# Side-chain chemistry at a BEN domain interface

How does a small helical binder grip a surface that mixes positive charge with exposed nonpolar groups? Lysines and arginines invite acidic partners, but charges give up water reluctantly, and nonpolar patches demand a close fit. Our target is a BEN domain-containing protein from Cotesia glomerata. All structures and binding changes here are computational predictions, unconfirmed by measurement.

Target sequence: MISRKWPFFRYEVEIGHEGSGVLVSRAQWETANSRNSFQNMAVSLVSSLFENEVLLASNLRGGKSRIDKNAQRKPGLDATIISAITETVKNKFPADYKRTLFGMAINNHLTDLRRKNKVAAAAVADAAVGDEGQNQQG

Starting 88-residue minibinder: DEDDDDDNERRYKIYKIIAALIDMVEAQQAAANGGDGDGDDKSEKKILLAVLRFLNKSPDNPITREIKEQLLNYLEDFDDDDAEEEEN

Backbone model:
């Protein structure tokens, strides 16, 4: 693997408007661009542009929703990145795009990730208690 | 994710129904208000609550129940609006 800037520039795609600064790899772009709906395209780009740990801890609009007191307000996803994703899916699916469905699709994805993460963590904890925690040998 | 993409036809049908409900409510509010207000949490919440109200009058079946669940799950940011009771 050679760290040549010129070939890697051809494999990165700027999404949104020119000058957005939001880049995905060509493979990530091809995956997102193969989706047949703006919702799935948006989810694909979110998965490419945010680390899984950030997604598990965030919701879409964090800062706009900070009324309250309870506890655990999740921070919002980076608005520059979300805006670039929005522009990209609106450009490809202009007749289908709806901002509320865009937001619901991302939020449903974040909720699904939290559910999958909770199930996976419970399964690992069960295995650790039953095998690794008791046997120490693995 | 991969399995969900293969089952995406069902999710698309659900999203298409939600889109139609949102269009219906937005058209009602556009006629009253002039068709502006996207990007505002209060306007979006108002639209979604009207959709939920419509669904509550509709027959209870697996489809309407799933739509309500997705809307309520999205409205979990809705906890932020509960704070308006602070003044009370």
């Amino acid at each position: 693997m050679i760290s040549r800037k010129w070939p890697f520039f051809r494999y990165e795609v700027e999404i949104g408007h020119e000058g957005s600064g939001v880049l995905v790899s060509r493979a990530q772009w091809e995956t997102a661009n193969s989706r047949n709906s703006f919702q799935n395209m948006a989810v694909s780009l979110v998965s490419s542009l945010f680390e899984n740990e950030v997604l598990l801890a965030s919701n879409l609009r964090g800062g706009k929703s900070r009324i309250d007191k309870n506890a655990q307000r999740k921070p919002g996803l980076d608005a520059t990145i979300i805006s670039a994703i929005t522009e990209t899916v609106k450009n490809k699916f202009p007749a289908d795009y709806k901002r509320t469905l865009f937001g619901m699709a991302i939020n449903n994805h974040l909720t699904d990730l939290r559910r999958k993460n909770k199930v996976a963590a419970a399964a690992v904890a069960d295995a650790a208690v039953g095998d690794e925690g008791q046997n120490q040998q693995g | 994710d991969e399995d969900d993409d293969d089952d995406n036809e069902r999710r698309y049908k659900i999203y298409k129904i939600i889109a139609a409900l949102i269009d219906m409510v937005e058209a009602q509010q556009a006629a009253a208000n002039g068709g502006d207000g996207d990007g505002d949490d209060k306007s979006e919440k108002k639209i979604l609550l009207a959709v939920l109200r419509f669904l509550n009058k509709s027959p209870d079946n697996p489809i309407t129940r799933e739509i309500k669940e997705q809307l309520l799950n999205y409205l979990e940011d809705f906890d932020d609006d509960d704070a308006e009771e602070e003044e009370n």

Each variant is built from, and compared with, the current lead, initially the starting design. Substitutions are always in the binder.

## L48→F

L48, in helix 2, rests against target T100. Engineered into the current lead, L48→F is predicted to loosen binding greatly. No reliable complex emerges, so crowding by the ring is only a guess. Leucine stays.

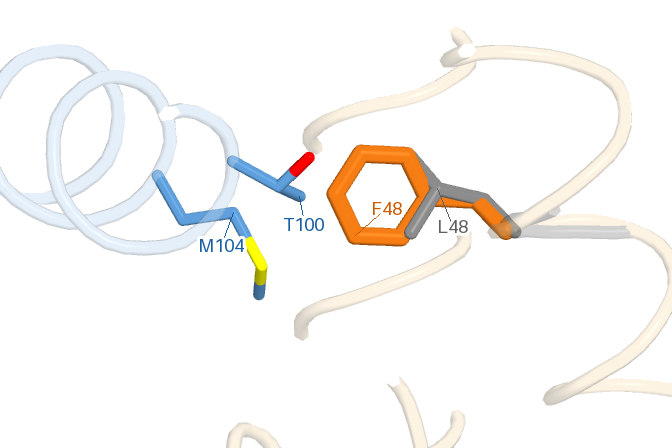
L48→F overlaid on the earlier pose near T100 and M104, with the old side chain gray, the new orange and target residues blue. Only one of the repeated predictions is pictured each time, with dashes for its possible hydrogen bonds; only those that persist from model to model count as bonds in the text.

## L71→R and D77→P

In helix 3, L71 touches target M104, while D77 hydrogen-bonds to target N59 and pairs with R61. Our model suggests that these substitutions severely hinder recognition, and both are dropped. The binder's placement becomes uncertain; either charging a nonpolar contact or replacing an acid with helix-breaking proline could be responsible.

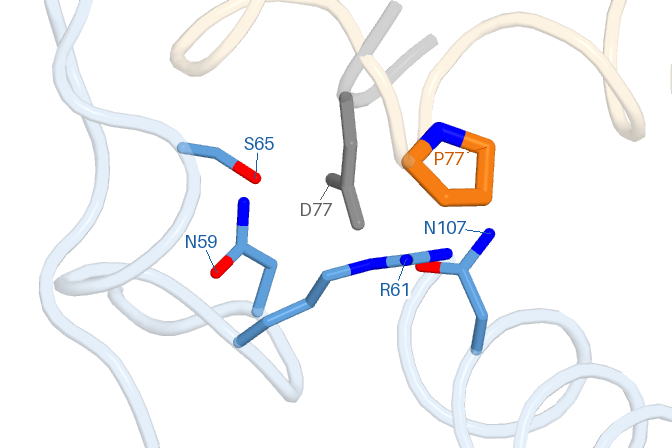
D77→P overlaid on the earlier pose near target N59, R61, S65 and N107.

## D7→R

D7, in helix 1, has no persistent target partner. For D7→R, the prediction is improved binding, making this the current lead. R7 lies near target R115, a like charge, so its contacts do not explain the gain.

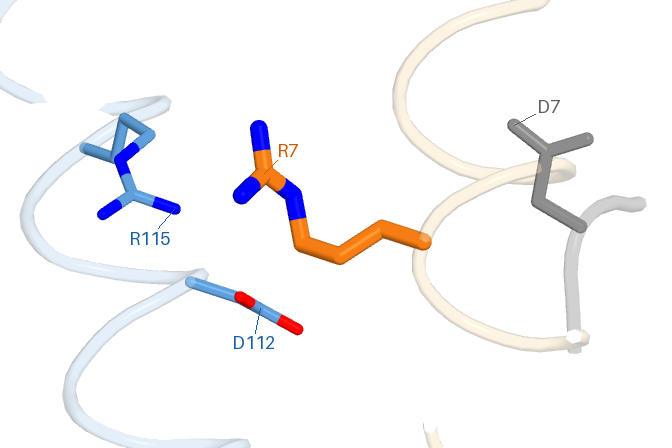
D7→R near target D112 and R115, with the old binder overlaid on the new pose.

## R7→W and D40→W

R7 neighbors target R115, and the binder's loop residue D40 grazes target R99. Introduced together, the tryptophans are a large predicted setback and are discarded. W7 finds no partner, while W40 leans on target R99 and T100. The binder shifts and loses salt bridges to target D112 and R99, perhaps to accommodate the bulk.

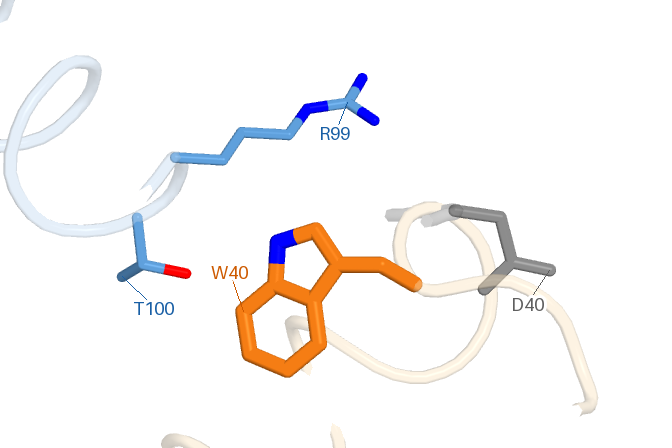
D40→W near target R99 and T100, with the old binder overlaid on the new pose.

## D23→S

D23, in helix 1, forms a salt bridge with target K98. The D23→S change is predicted to be about neutral and is not kept. Serine hydrogen-bonds to K98 while binder E26 takes over the charge pairing, which probably compensates.

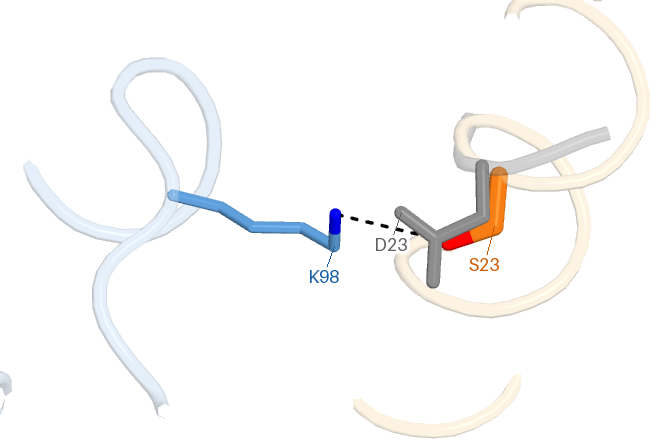
D23→S beside target K98.

## Q70→M and N73→I

In helix 3, Q70 touches target M104 and hydrogen-bonds to N108; N73 currently lacks a steady partner. Engineered into the current lead, the pair is predicted to tighten binding greatly, and both carry forward. M70 lies against target N108 with a backbone hydrogen bond, and I73 covers target N107, N108 and T111. Burying more surface plausibly helps, since even polar residues offer carbon atoms to pack against, but the credit cannot be divided.

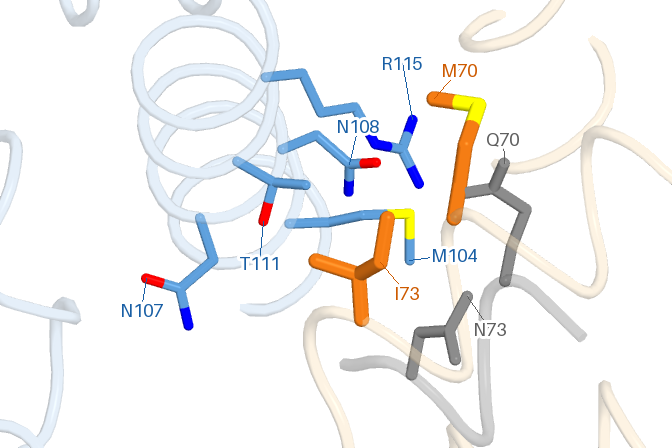
Q70→M and N73→I with target M104, N107, N108, T111 and R115.

## E44→D

E44, in helix 2, lies against target R99 and T100 and pairs with the arginine. Our model suggests that E44→D hinders recognition, so the lead stands. Aspartate keeps the salt bridge, but binder I22 and L48 lose their packing against T100. In this background, the shorter acid may seat the neighboring side chains less well.

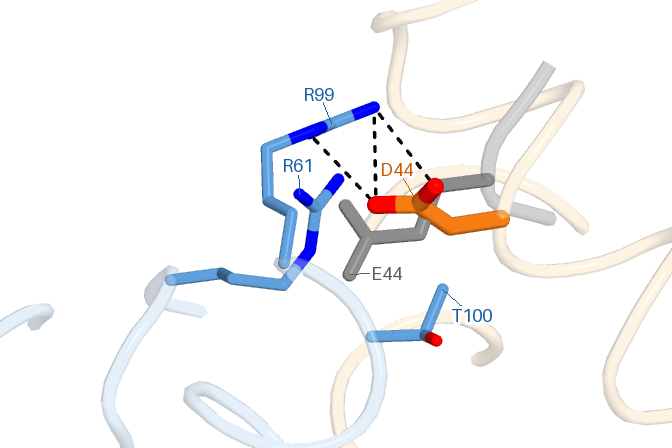
E44→D with target R61, R99 and T100.

## E44→A and L75→I

E44 pairs with target R99, while L75, in helix 3, brushes target S65. The prediction is much weaker binding, and neither substitution is kept. Both positions lose contact and the binder moves. Removing the acid is a plausible cause, though isoleucine may contribute.

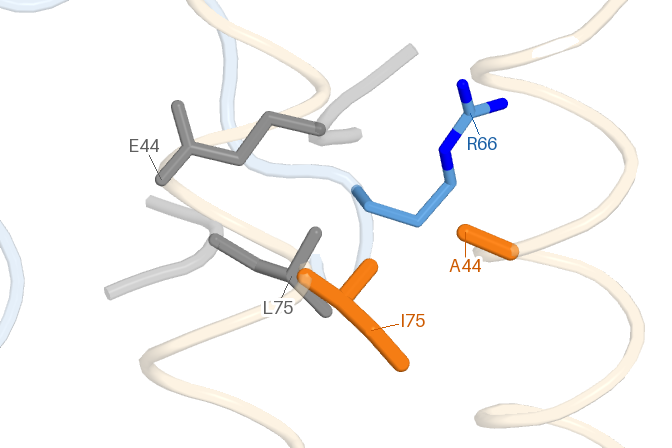
E44→A and L75→I with target R66, the old binder overlaid on the new pose.

## D4→W and Y15→F

In helix 1, D4 pairs with target K116, and Y15 meets target Q39 and A105. Introduced into this binder, the substitutions are a major predicted setback and are dropped. F15 keeps tyrosine's partners, W4 finds none, and helix 3 loses contacts with target N108 and R61. The missing charge, the missing hydroxyl or both may matter.

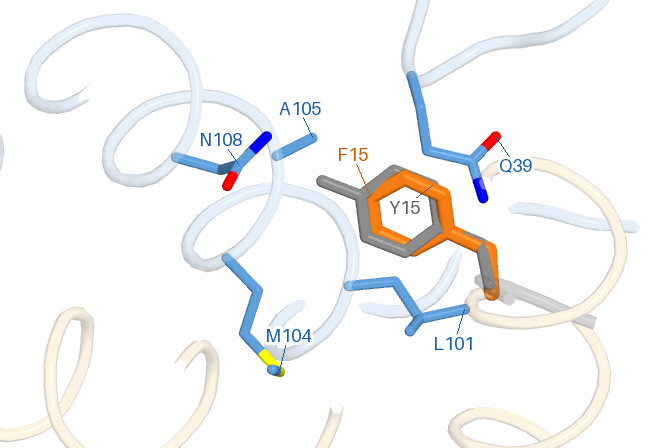
Y15→F with target Q39, L101, M104, A105 and N108.

## A20→P and E44→D

A20, in helix 1, makes no lasting target contact; E44 engages target R99 and T100. The combined change is predicted to help binding and becomes the current lead. D44 retains the salt bridge, P20 stays off the target, and binder I22 and M70 gain contact with target K98 and M104, respectively. Because E44→D alone was unfavorable in the same lead, proline appears to make the difference, perhaps by reshaping helix 1.

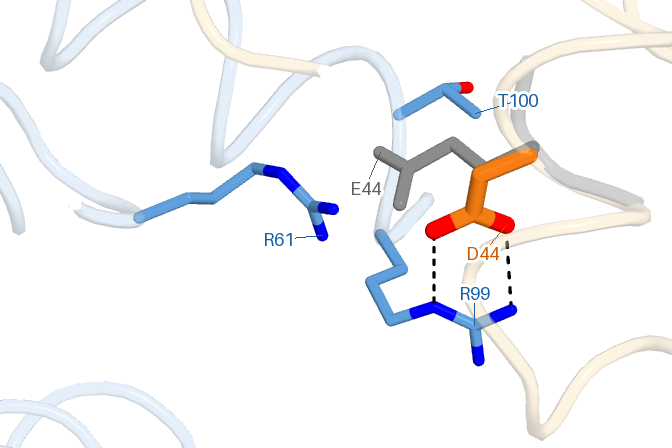
E44→D with target R61, R99 and T100.

## I22→Y and L48→M

I22, in helix 1, sits against target K98 and L101; L48 now only skims target T100 and M104. Engineered into the current lead, these substitutions are expected to loosen binding sharply, and are not retained. Y22 hydrogen-bonds to T100 and M48 packs more closely, but the binder shifts, costing its Y15, I18 and A19 some contacts. Added bulk may displace helix 1.

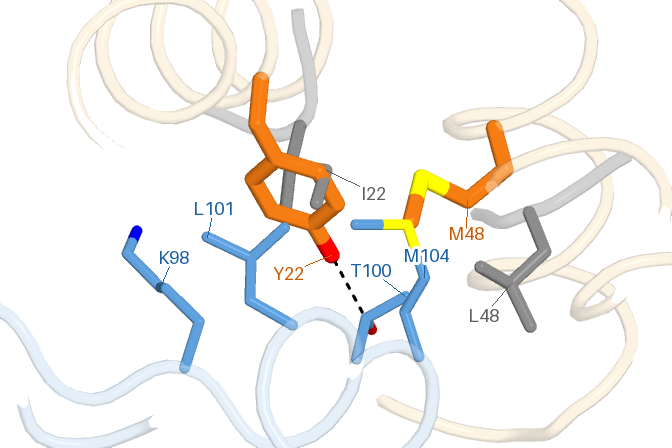
I22→Y and L48→M with target K98, T100, L101 and M104.

## D77→A

D77 now hydrogen-bonds to target N59, N107 and the loop backbone from L60 to G63. Our model suggests that D77→A severely hinders recognition, so aspartate stays. Alanine keeps only a glancing contact with N107. A carboxylate suits a loop offering backbone NH groups, and losing that network probably explains the drop.

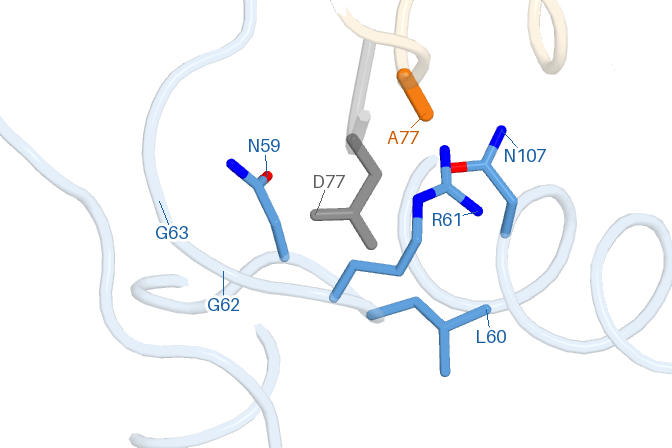
D77→A with target N59, L60, R61, G62, G63 and N107.

## D41→H and L75→V

D41, in helix 2, forms a salt bridge with target R61; L75 lightly touches target S65 and I67. The prediction for this pair is weaker binding, leaving the lead unchanged. V75 loses contact, and H41 hydrogen-bonds to R61, probably a poor replacement for charge pairing. Neither effect is isolated.

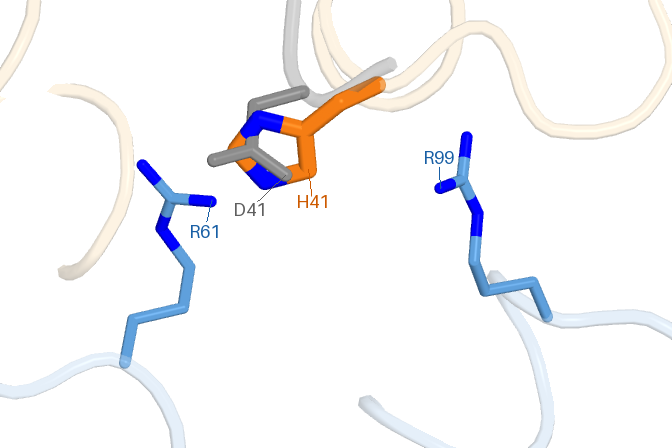
D41→H with target R61 and R99.

## Y15→M and I73→H

Y15 spans target Q39, L101 and A105, while I73 covers target N107, N108 and T111. Introduced together, the substitutions are a large predicted setback and are discarded. M15 touches target L101 and M104 instead; H73 leans only on T111, with a backbone hydrogen bond to N107. Either may fit its patch less closely.

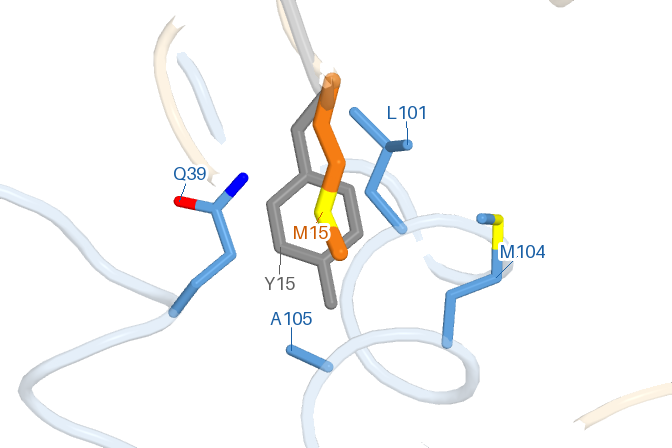
Y15→M with target Q39, L101, M104 and A105.

## A19→R

A19, in helix 1, touches target K98. The A19→R change is predicted to be roughly neutral and is not adopted. Arginine reaches target L101 and hydrogen-bonds to the backbone of target D96, but repulsion from K98 may cancel those gains.

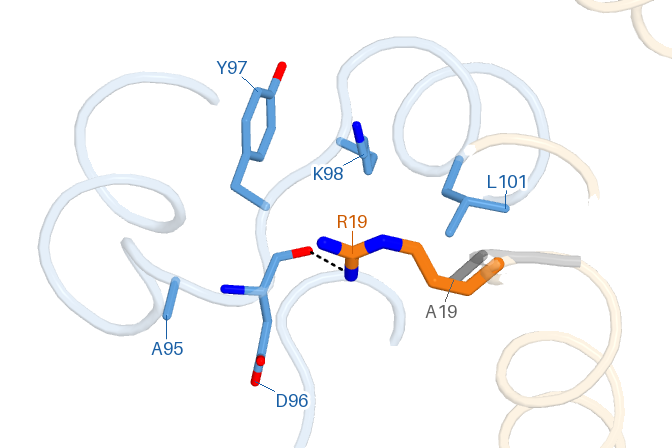
A19→R with target A95, D96, Y97, K98 and L101.

## Y15→F and F78→M

Y15 contacts target Q39, L101 and A105; F78, in the loop after helix 3, rests on target R61. Engineered into the current lead, the pair is predicted to loosen binding greatly and is dropped. F15 keeps its partners and adds target M104, whereas M78 and binder Y74 lose R61. Lost aromatic packing against arginine could explain this, though Y15→F may share responsibility.

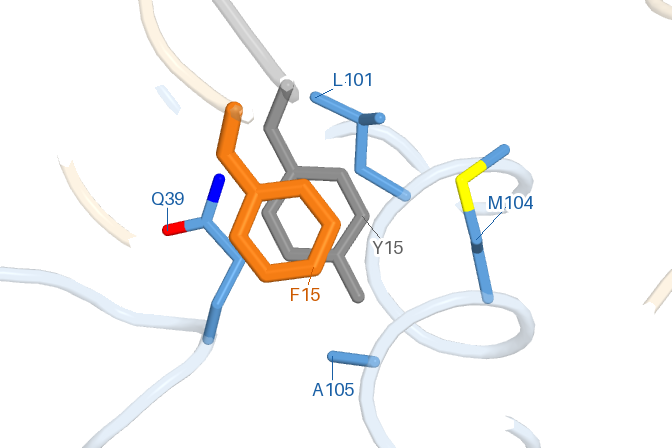
Y15→F with target Q39, L101, M104 and A105.

## G39→A and I73→G

The binder's loop residue G39 grazes target R99, and I73 covers target N107, N108 and T111. Our model suggests that these substitutions hinder recognition, so neither carries forward. A39 and G73 make backbone hydrogen bonds to R99 and N107, respectively. Losing isoleucine's packing likely outweighs them, although the changes are not separated.

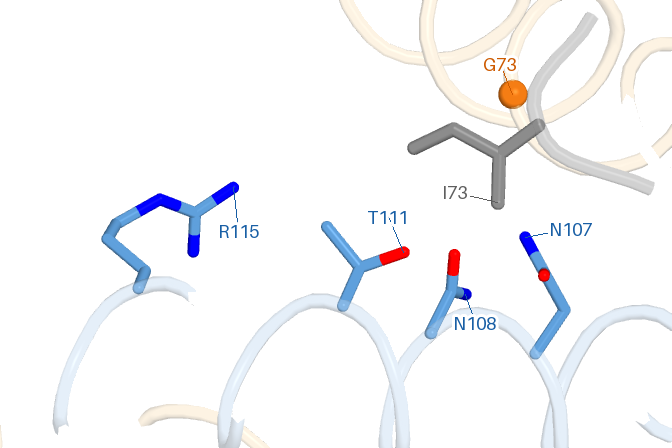
I73→G with target N107, N108, T111 and R115.

## I73→F

I73 nestles among target N107, N108 and T111. For I73→F, the prediction is much weaker binding, and isoleucine stays. The ring touches only T111, and binder M70 loses its backbone hydrogen bond to N108. This patch apparently needs a particular shape as well as nonpolar character.

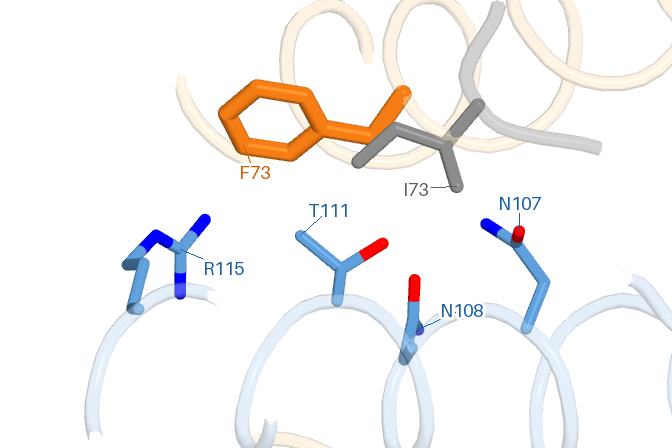
I73→F with target N107, N108, T111 and R115.

## What this target wants from a binder

The best design carries D7→R, A20→P, E44→D, Q70→M and N73→I, and is predicted, with a confidently modelled interface, to bind far better than the start.

Final sequence: DEDDDDRNERRYKIYKIIAPLIDMVEAQQAAANGGDGDGDDKSDKKILLAVLRFLNKSPDNPITREIKEMLLIYLEDFDDDDAEEEEN

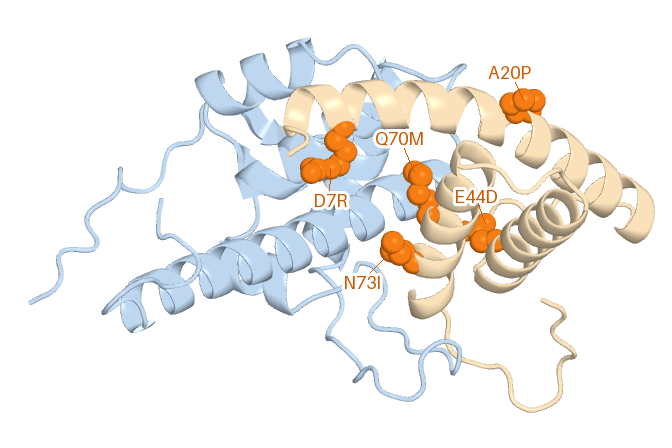
The final complex, with the target pale blue, the binder pale orange and substituted side chains as orange spheres.

The predictions favor nonpolar packing along the target helix from T100 to T111, supplied by binder Y15, I18, I22, M70, L71, I73 and Y74. Position 73 fares best with compact, branched isoleucine, here paired with M70.

Around that core, they favor acids: binder D77 in the target's N59–G63 loop and, on less direct evidence, D41 and D44 against target R61 and R99. Binder F78 adds a ring against R61, while R7 and R11 pair with target D112. Aspartate at 44 is favored only alongside P20, and positions 19 and 23 tolerate the alternatives tried.

The predictions argue against removing the carboxylate at 77 or placing phenylalanine at 48 or 73. Replacing Y15 also looks risky, though it is never tested alone. Extra contacts offer little when the surrounding fit is lost.